Client: What does the starting design look like, and how does it sit on its target?

The target, an antitoxin Xre/MbcA/ParS toxin-binding domain-containing protein from Hyphomicrobiales: MFIIPQRTRRHRAEKNQPLTVEESDRAVRLVRVQTLAGDTFDVDKANIWLRRSLAELHGETPLAVAQTETGGRVVETILGKIACGAAA

The starting nanobody: EVQLVESGGGLVQAGGSLRLSCAASGSTGDIVIMRWYRQAPGKQRELVASIRGSGSTNYVDSVKGRFTISRDNAENTLYLQMNSLKPEDTAVYYCWDIRYGGGIDDYWGQGTQVTVSS

In silico complex, binder last:
């Protein structure tokens, strides 16, 4: 069982609906992305960044892009570049 | 190297329909975002519609309810169904996408002309 954001898991449980494999994979990916963003910024800045339109994403938001495995990899790549640049 | 080739443009009377296609070749990279843009004579290129890998879509207000963006994952093809066409829709239509294959790269098609006569 993949880790699911508390709000999503609670809502599902109240509706008595099981999660699909795709929904579980998305939840784990989103937690991973949120965790990495929190490690890169403080928690408040990470939440803002995930919802901000980025030039690197041509006006899309990291959260919207990360809804797929490939999109998640893109967001993680951007965060990795930020972390490396900050270390310089 | 990725090549994007648009097709399906042409001359159509107002109220008519066209279906544009954008075929991609030369790459197995995973598509992240796909879009249609258009450029009317003497104007800047503008976004028309977007579709993400998730399937979620966005449209500029002037085409909502008339245009539908879609994709065929198996054939790596992007479509734009254009209904209830107006003379204002006359433009060169371009497809564009972002791909991930170890890096983040974007690609443009060369465009297809759509002309809507009154």
């Amino acid at each position: 069982m993949f880790i699911i954001p508390q709000r999503t898991r609670r809502h599902r449980a109240e509706k008595n609906q099981p999660l699909t494999v795709e929904e579980s994979d998305r939840a784990v990916r989103l937690v991973r992305v949120q965790t990495l963003a929190g490690d890169t910024f403080d928690v408040d800045k990470a939440n803002i960044w995930l919802r901000r339109s980025l030039a690197e994403l041509h006006g899309e938001t990291p959260l919207a892009v990360a809804q797929t495995e490939t999109g998640g990899r893109v967001v993680e790549t951007i965060l990795g570049k930020i972390a490396c640049g900050a270390a310089a | 190297e990725v090549q994007l080739v648009e097709s399906g443009g042409g001359l159509v009377q107002a109220g008519g329909s066209l279906r544009l296609s954008c075929a991609a070749s030369g790459s197995t990279g995973d598509i992240v975002i796909m879009r249609w843009y258009r450029q009317a004579p003497g104007k800047q290129r503008e976004l028309v519609a977007s579709i993400r890998g998730s399937g979620s879509t966005n449209y500029v207000d002037s085409v909502k309810g008339r245009f539908t963006i879609s994709r065929d994952n198996a054939e790596n093809t992007l479509y734009l169904q254009m209904n209830s066409l107006k003379p204002e829709d006359t433009a060169v239509y371009y497809c564009w996408d972002i791909r991930y294959g170890g890096g983040i790269d974007d690609y443009w098609g060369q465009g297809t002309q759509v002309t809507v006569s009154s």

Consultant: All structures and binding effects here are computed, not measured. Numbering runs sequentially along each chain, not by an antibody scheme. The binder's D30, V32, Y100 and I104 meet a helical stretch of the target around T70 and V74. Its I33, R35, R52, W96 and I98 engage a target loop carrying H58 and E60, with both arginines forming salt bridges to E60. This design is our initial baseline.

Client: What does D30I/T57I do?

Consultant: D30, in CDR1, hydrogen-bonds to and rests against target T70, while the binder's T57 has no lasting contact. Predicted binding is reduced, and the variant has no reliable pose. Isoleucine cannot make the side-chain hydrogen bond, which may matter in this arrangement.

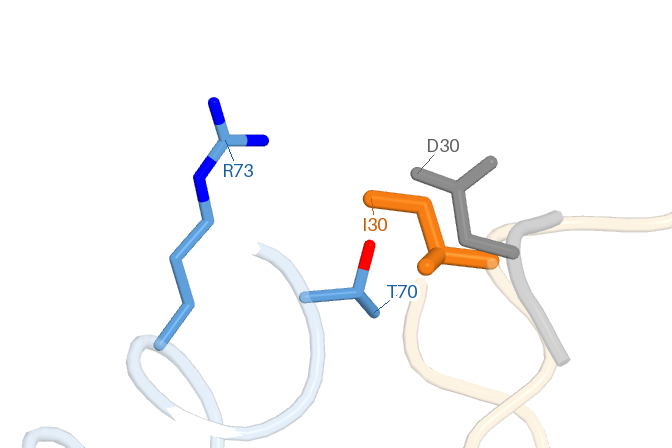
D30I overlaid on the baseline pose near target T70 and R73, with the old side chain gray, the new one orange and target residues blue. Only one of the repeated predictions is pictured each time, with dashes for its possible hydrogen bonds; the text follows the consensus of the predictions, so the two can differ.

Client: And D30V/S54A/D105E?

Consultant: Besides D30 on target T70, this changes S54, which grazes target Q67 and T68, and D105, which has no stable partner. The variant is predicted to bind worse. Its placement is uncertain, so the contacts cannot show which mutation is responsible.

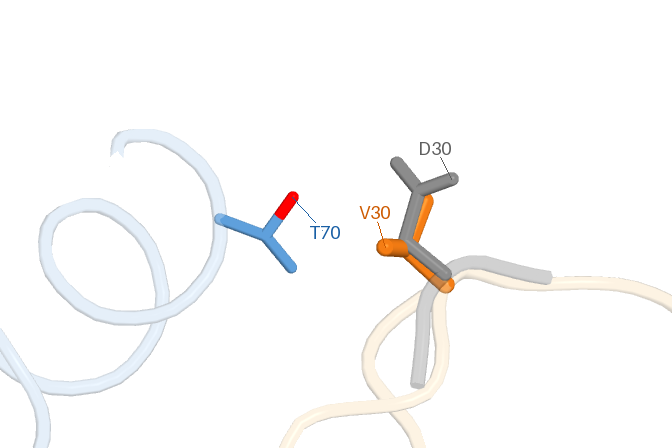
D30V overlaid on the baseline pose beside target T70.

Client: How about D30I/I33S?

Consultant: D30 contacts target T70, and I33 lies against target E60. Computed binding goes down, with no dependable pose. Serine offers much less surface than isoleucine, so the pair may loosen CDR1 at both the helix and the loop.

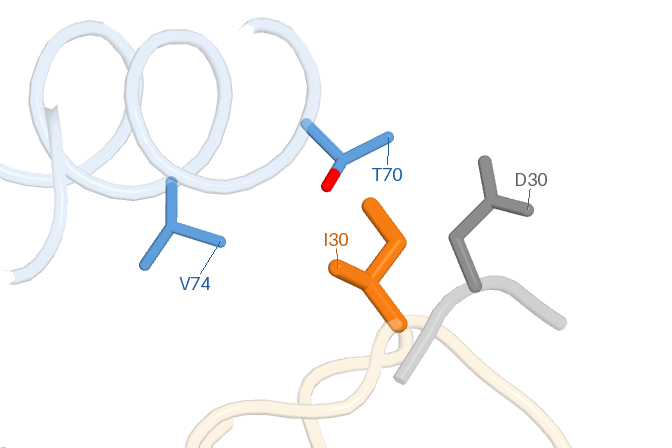
D30I with target T70 and V74.

Client: What happens with D30Y/I33R/G53T?

Consultant: The same two CDR1 contacts change, along with G53, which brushes target T68. The combination is predicted to be deleterious, and no clear binding mode emerges. Arginine could in principle pair with target E60, but all three replacements add bulk that may be hard to accommodate.

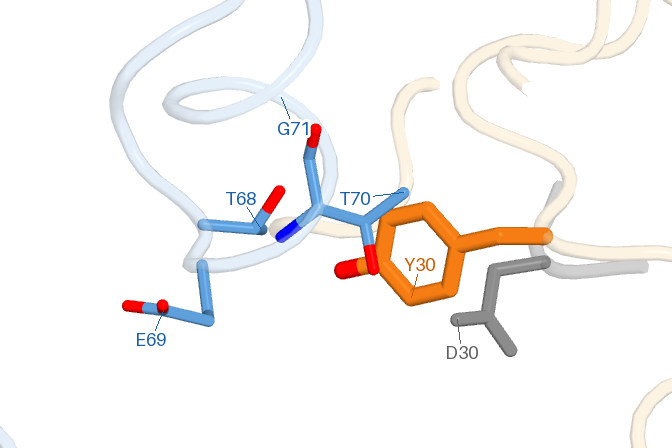
D30Y overlaid on the baseline pose near target T68, E69, T70 and G71.

Client: What about R52N/W96N?

Consultant: R52, in CDR2, forms a salt bridge with target E60 and touches A64; W96 leans on target H58. The pair is predicted to weaken binding, leaving the pose unresolved. Asparagine supplies neither a positive charge nor a broad ring, so both holds on the target loop probably suffer.

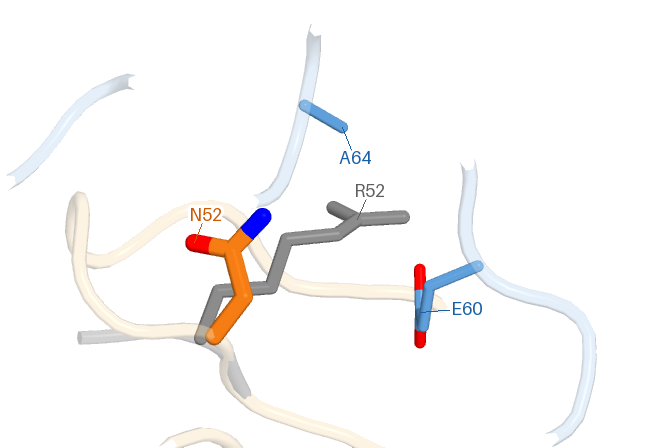
R52N overlaid on the baseline pose with target E60 and A64.

Client: And R52K/S54V?

Consultant: R52 pairs with target E60, and S54 skims target Q67 and T68. This variant is also predicted to bind worse and lacks a trustworthy pose. Lysine keeps the charge but not arginine's reach or hydrogen-bonding geometry; the branched valine could equally be the problem.

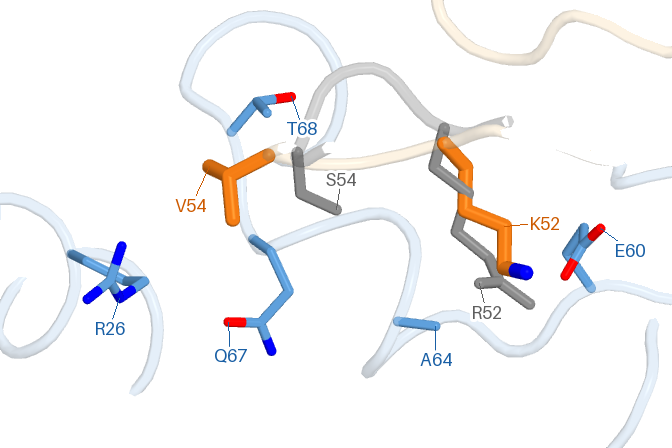
R52K and S54V near target E60, A64, Q67 and T68.

Client: What does S50R/R52L do?

Consultant: S50 only just reaches target E60, the salt-bridge partner of R52. Predicted binding is reduced, with no firm placement. An arginine at 50 apparently cannot make up for a leucine at 52, suggesting that the position of the charge matters.

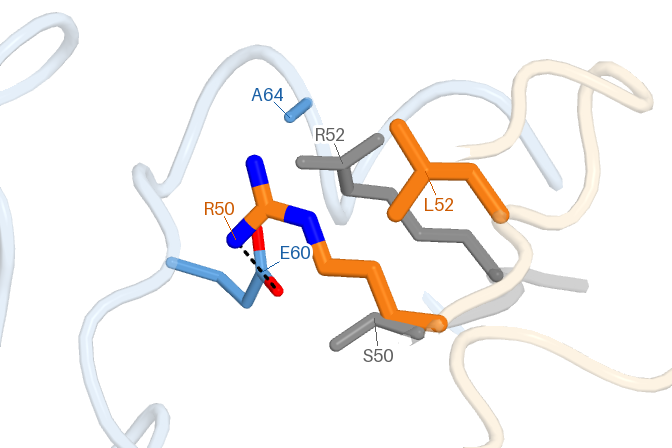
S50R and R52L with target E60 and A64.

Client: How does V32A/I98L/I104L fare?

Consultant: V32 and I104 sit against target V74, and I98 against target H58. Computed binding drops, and the pose is uncertain. All three stay hydrophobic, so lost volume at 32 or altered branching in CDR3 may spoil the fit.

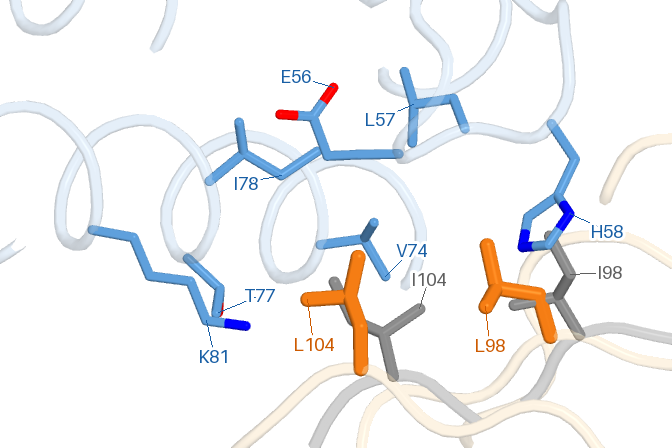
I98L and I104L near target E56, H58, V74, T77 and I78.

Client: And D30G/V32A?

Consultant: These CDR1 residues contact target T70 and V74, respectively. The mutations are predicted to weaken binding, and the complex has no convincing arrangement. Shrinking both plausibly leaves too little surface against the helix.

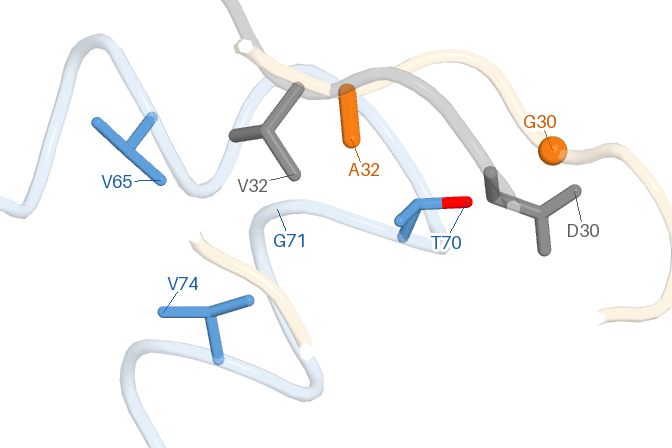
D30G and V32A with target V65, T70, G71 and V74.

Client: What about G53R/I98M/Y100I?

Consultant: G53 brushes target T68, and I98 meets target H58. Y100 lies across target T70, R73 and V74 and hydrogen-bonds to T77. The set is predicted to be deleterious, without a reliable pose. Losing tyrosine's ring and hydroxyl is a plausible cause, though not separable from the other mutations.

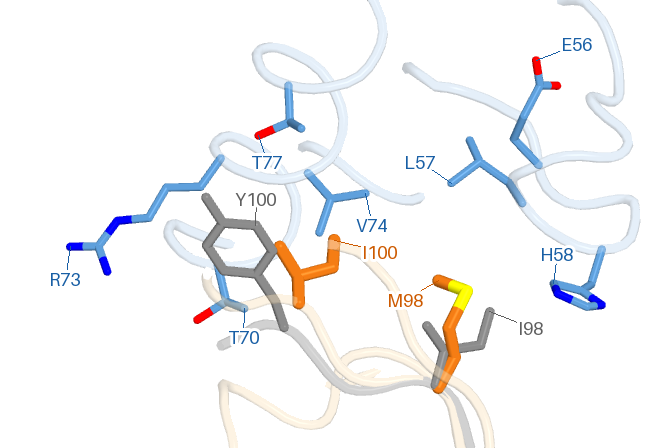
Y100I and I98M overlaid on the baseline pose near target H58, T70, R73, V74 and T77.

Client: What happens with G53I/S54Q?

Consultant: Both residues make only glancing contact, G53 with target T68 and S54 with Q67 and T68. Predicted binding is reduced, and no pose is well supported. Larger side chains may crowd this edge, or CDR2 may need glycine's backbone freedom.

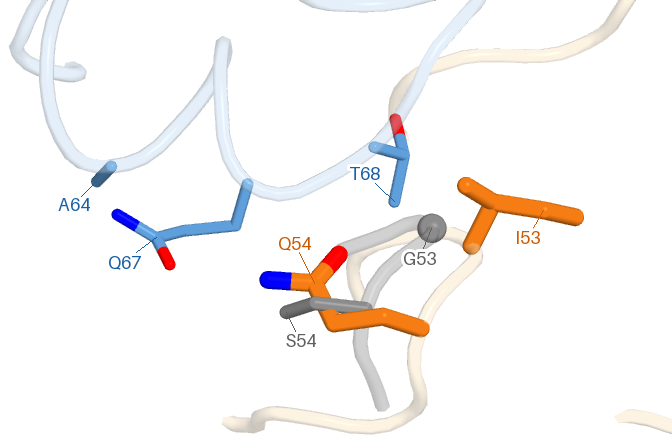
G53I and S54Q with target A64, Q67 and T68.

Client: And D30V/I98G/Y100W?

Consultant: D30 contacts target T70, I98 rests on target H58, and Y100 spans the helix from T70 to T77. Predicted binding is greatly improved, and this variant becomes the baseline.

The pose shifts. W100 hydrogen-bonds to target E56 and nestles against E56, V74, T77 and I78. V30 covers target T70 and V74, while G98 hardly reaches H58. The binder's V32 gains contact with target L57, H58 and E60. In exchange, R35 loses its salt bridge to target E60 and its packing against H58, and R52 leaves target A64.

Tryptophan's large ring and NH group seem suited to spanning the nonpolar helix face and the acidic loop, and glycine may allow the rearrangement. No mutation can be credited alone; D30V also appeared in a variant predicted to bind worse.

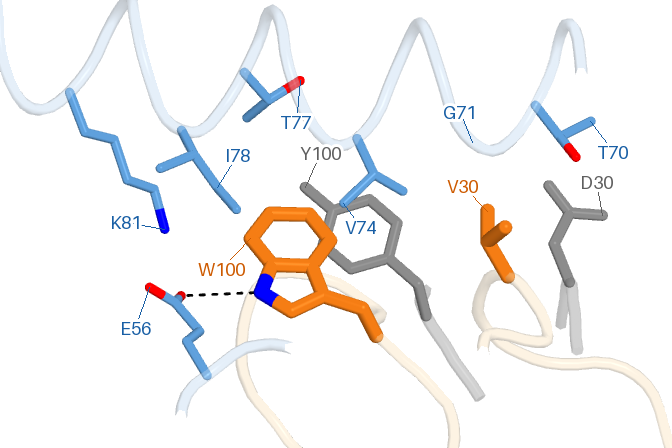
Y100W and D30V, with the old binder overlaid on the new pose, near target E56, T70, V74, T77 and I78.

Client: What does I104A/D105E do?

Consultant: In the shifted pose, I104 touches target E56 and H58, and the backbone of D105 hydrogen-bonds to H58. Computed binding goes up, so both mutations join the baseline. A104 keeps only the E56 contact, and E105 retains the backbone bond. A smaller residue may ease crowding against the loop, but the contacts don't explain the gain.

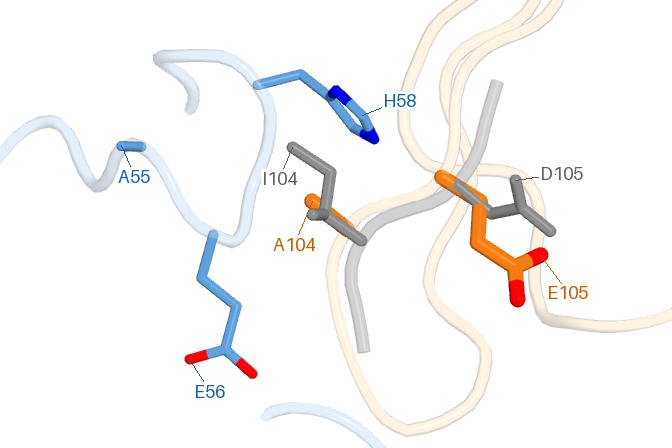
I104A and D105E with target A55, E56 and H58.

Client: How about R52K/S54H/G98F?

Consultant: R52 still lies against and pairs with target E60, S54 grazes target Q67 and T68, and G98 just reaches target H58. The variant is predicted to bind much worse, with no dependable pose. Phenylalanine may not fit where glycine sits, and lysine may disturb the remaining salt bridge to E60.

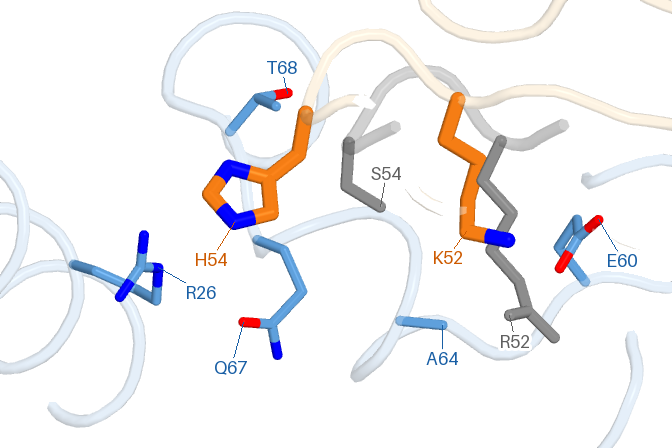
R52K and S54H near target E60, A64, Q67 and T68.

Client: And I33L/S54L/G98Q?

Consultant: I33 rests on target E60, while S54 and G98 have faint contacts with target Q67, T68 and H58. Computed binding falls sharply, and the placement becomes uncertain. Added bulk at 54 or 98 may be responsible, although leucine's different shape at 33 could contribute.

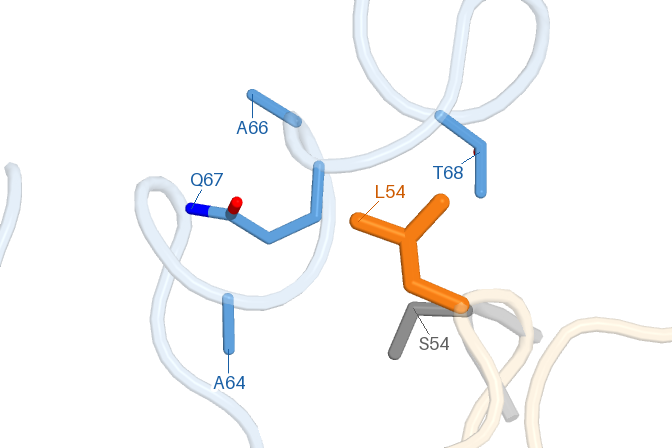
S54L overlaid on the baseline pose with target A64, A66, Q67 and T68.

Client: What about R35S/G53Y/G102P?

Consultant: R35 hydrogen-bonds to the backbone of target H58, G53 brushes target T68, and the backbone of G102 bonds to target K81. The set is predicted to be strongly deleterious, with no clear binding mode. Serine is probably too short to replace arginine, tyrosine may crowd CDR2, and proline restricts the CDR3 backbone.

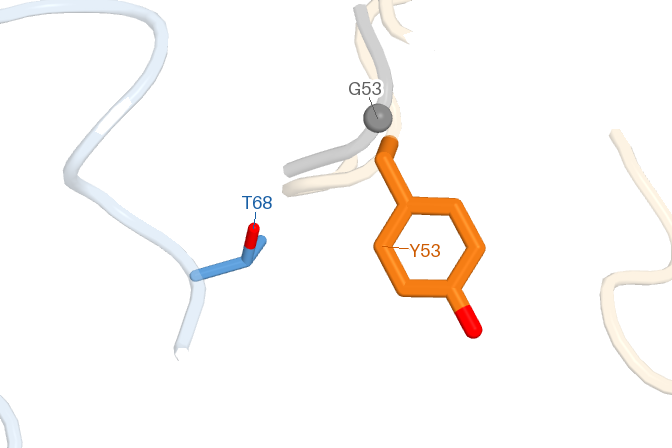
G53Y overlaid on the baseline pose beside target T68.

Client: And G98A/A104P/E105W?

Consultant: G98 skims target H58, A104 touches target E56, and the backbone of E105 bonds to H58. This is predicted to weaken binding greatly, leaving no reliable pose. Proline and the loss of glycine could distort CDR3 where it follows the target loop, and tryptophan adds considerable bulk.

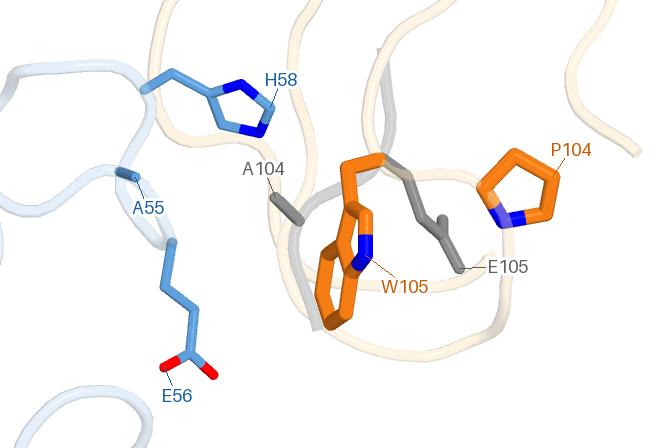
A104P and E105W with target A55, E56 and H58.

Client: Which design comes out best overall?

Consultant: The one carrying D30V/I98G/Y100W/I104A/D105E. It is predicted to bind far better than the start, with a confidently modelled interface.

Its sequence: EVQLVESGGGLVQAGGSLRLSCAASGSTGVIVIMRWYRQAPGKQRELVASIRGSGSTNYVDSVKGRFTISRDNAENTLYLQMNSLKPEDTAVYYCWDGRWGGGAEDYWGQGTQVTVSS

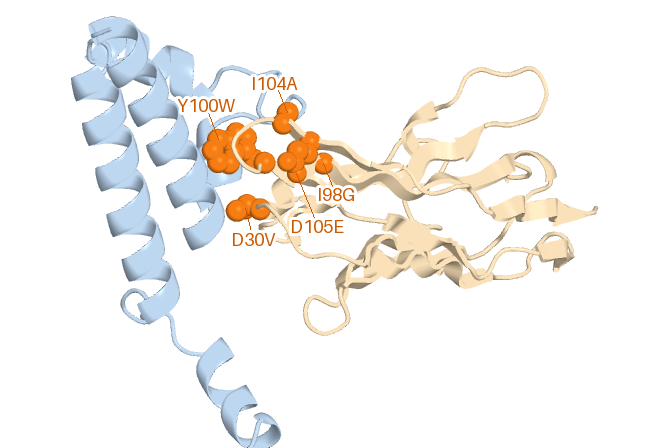
The final complex, with the target pale blue, the binder pale orange and side chains that differ from the start as orange spheres.

Client: So what does this target want from a binder?

Consultant: The predictions favor covering both its helix face and the adjacent loop. On the helix side, that means a compact hydrophobic V30 against target T70 and V74, and a large aromatic W100 across target V74, T77 and I78, bonding to E56.

At the loop, they favor branched hydrophobic V32 and I33 against target L57, H58 and E60, and aromatic W96 against H58. The binder's R52 supplies a positive charge for target E60, and R35 a long donor for the H58 backbone. CDR3 does best with small residues at 98 and 104, alongside E105, while the backbones of R99 and E105 bond to target H58 and that of G102 to target K81.

They argue against replacing R52, even with lysine, enlarging G53, S54 or G98, and putting proline at 102 or 104. Since every variant combines mutations, these are patterns rather than proven effects of single residues.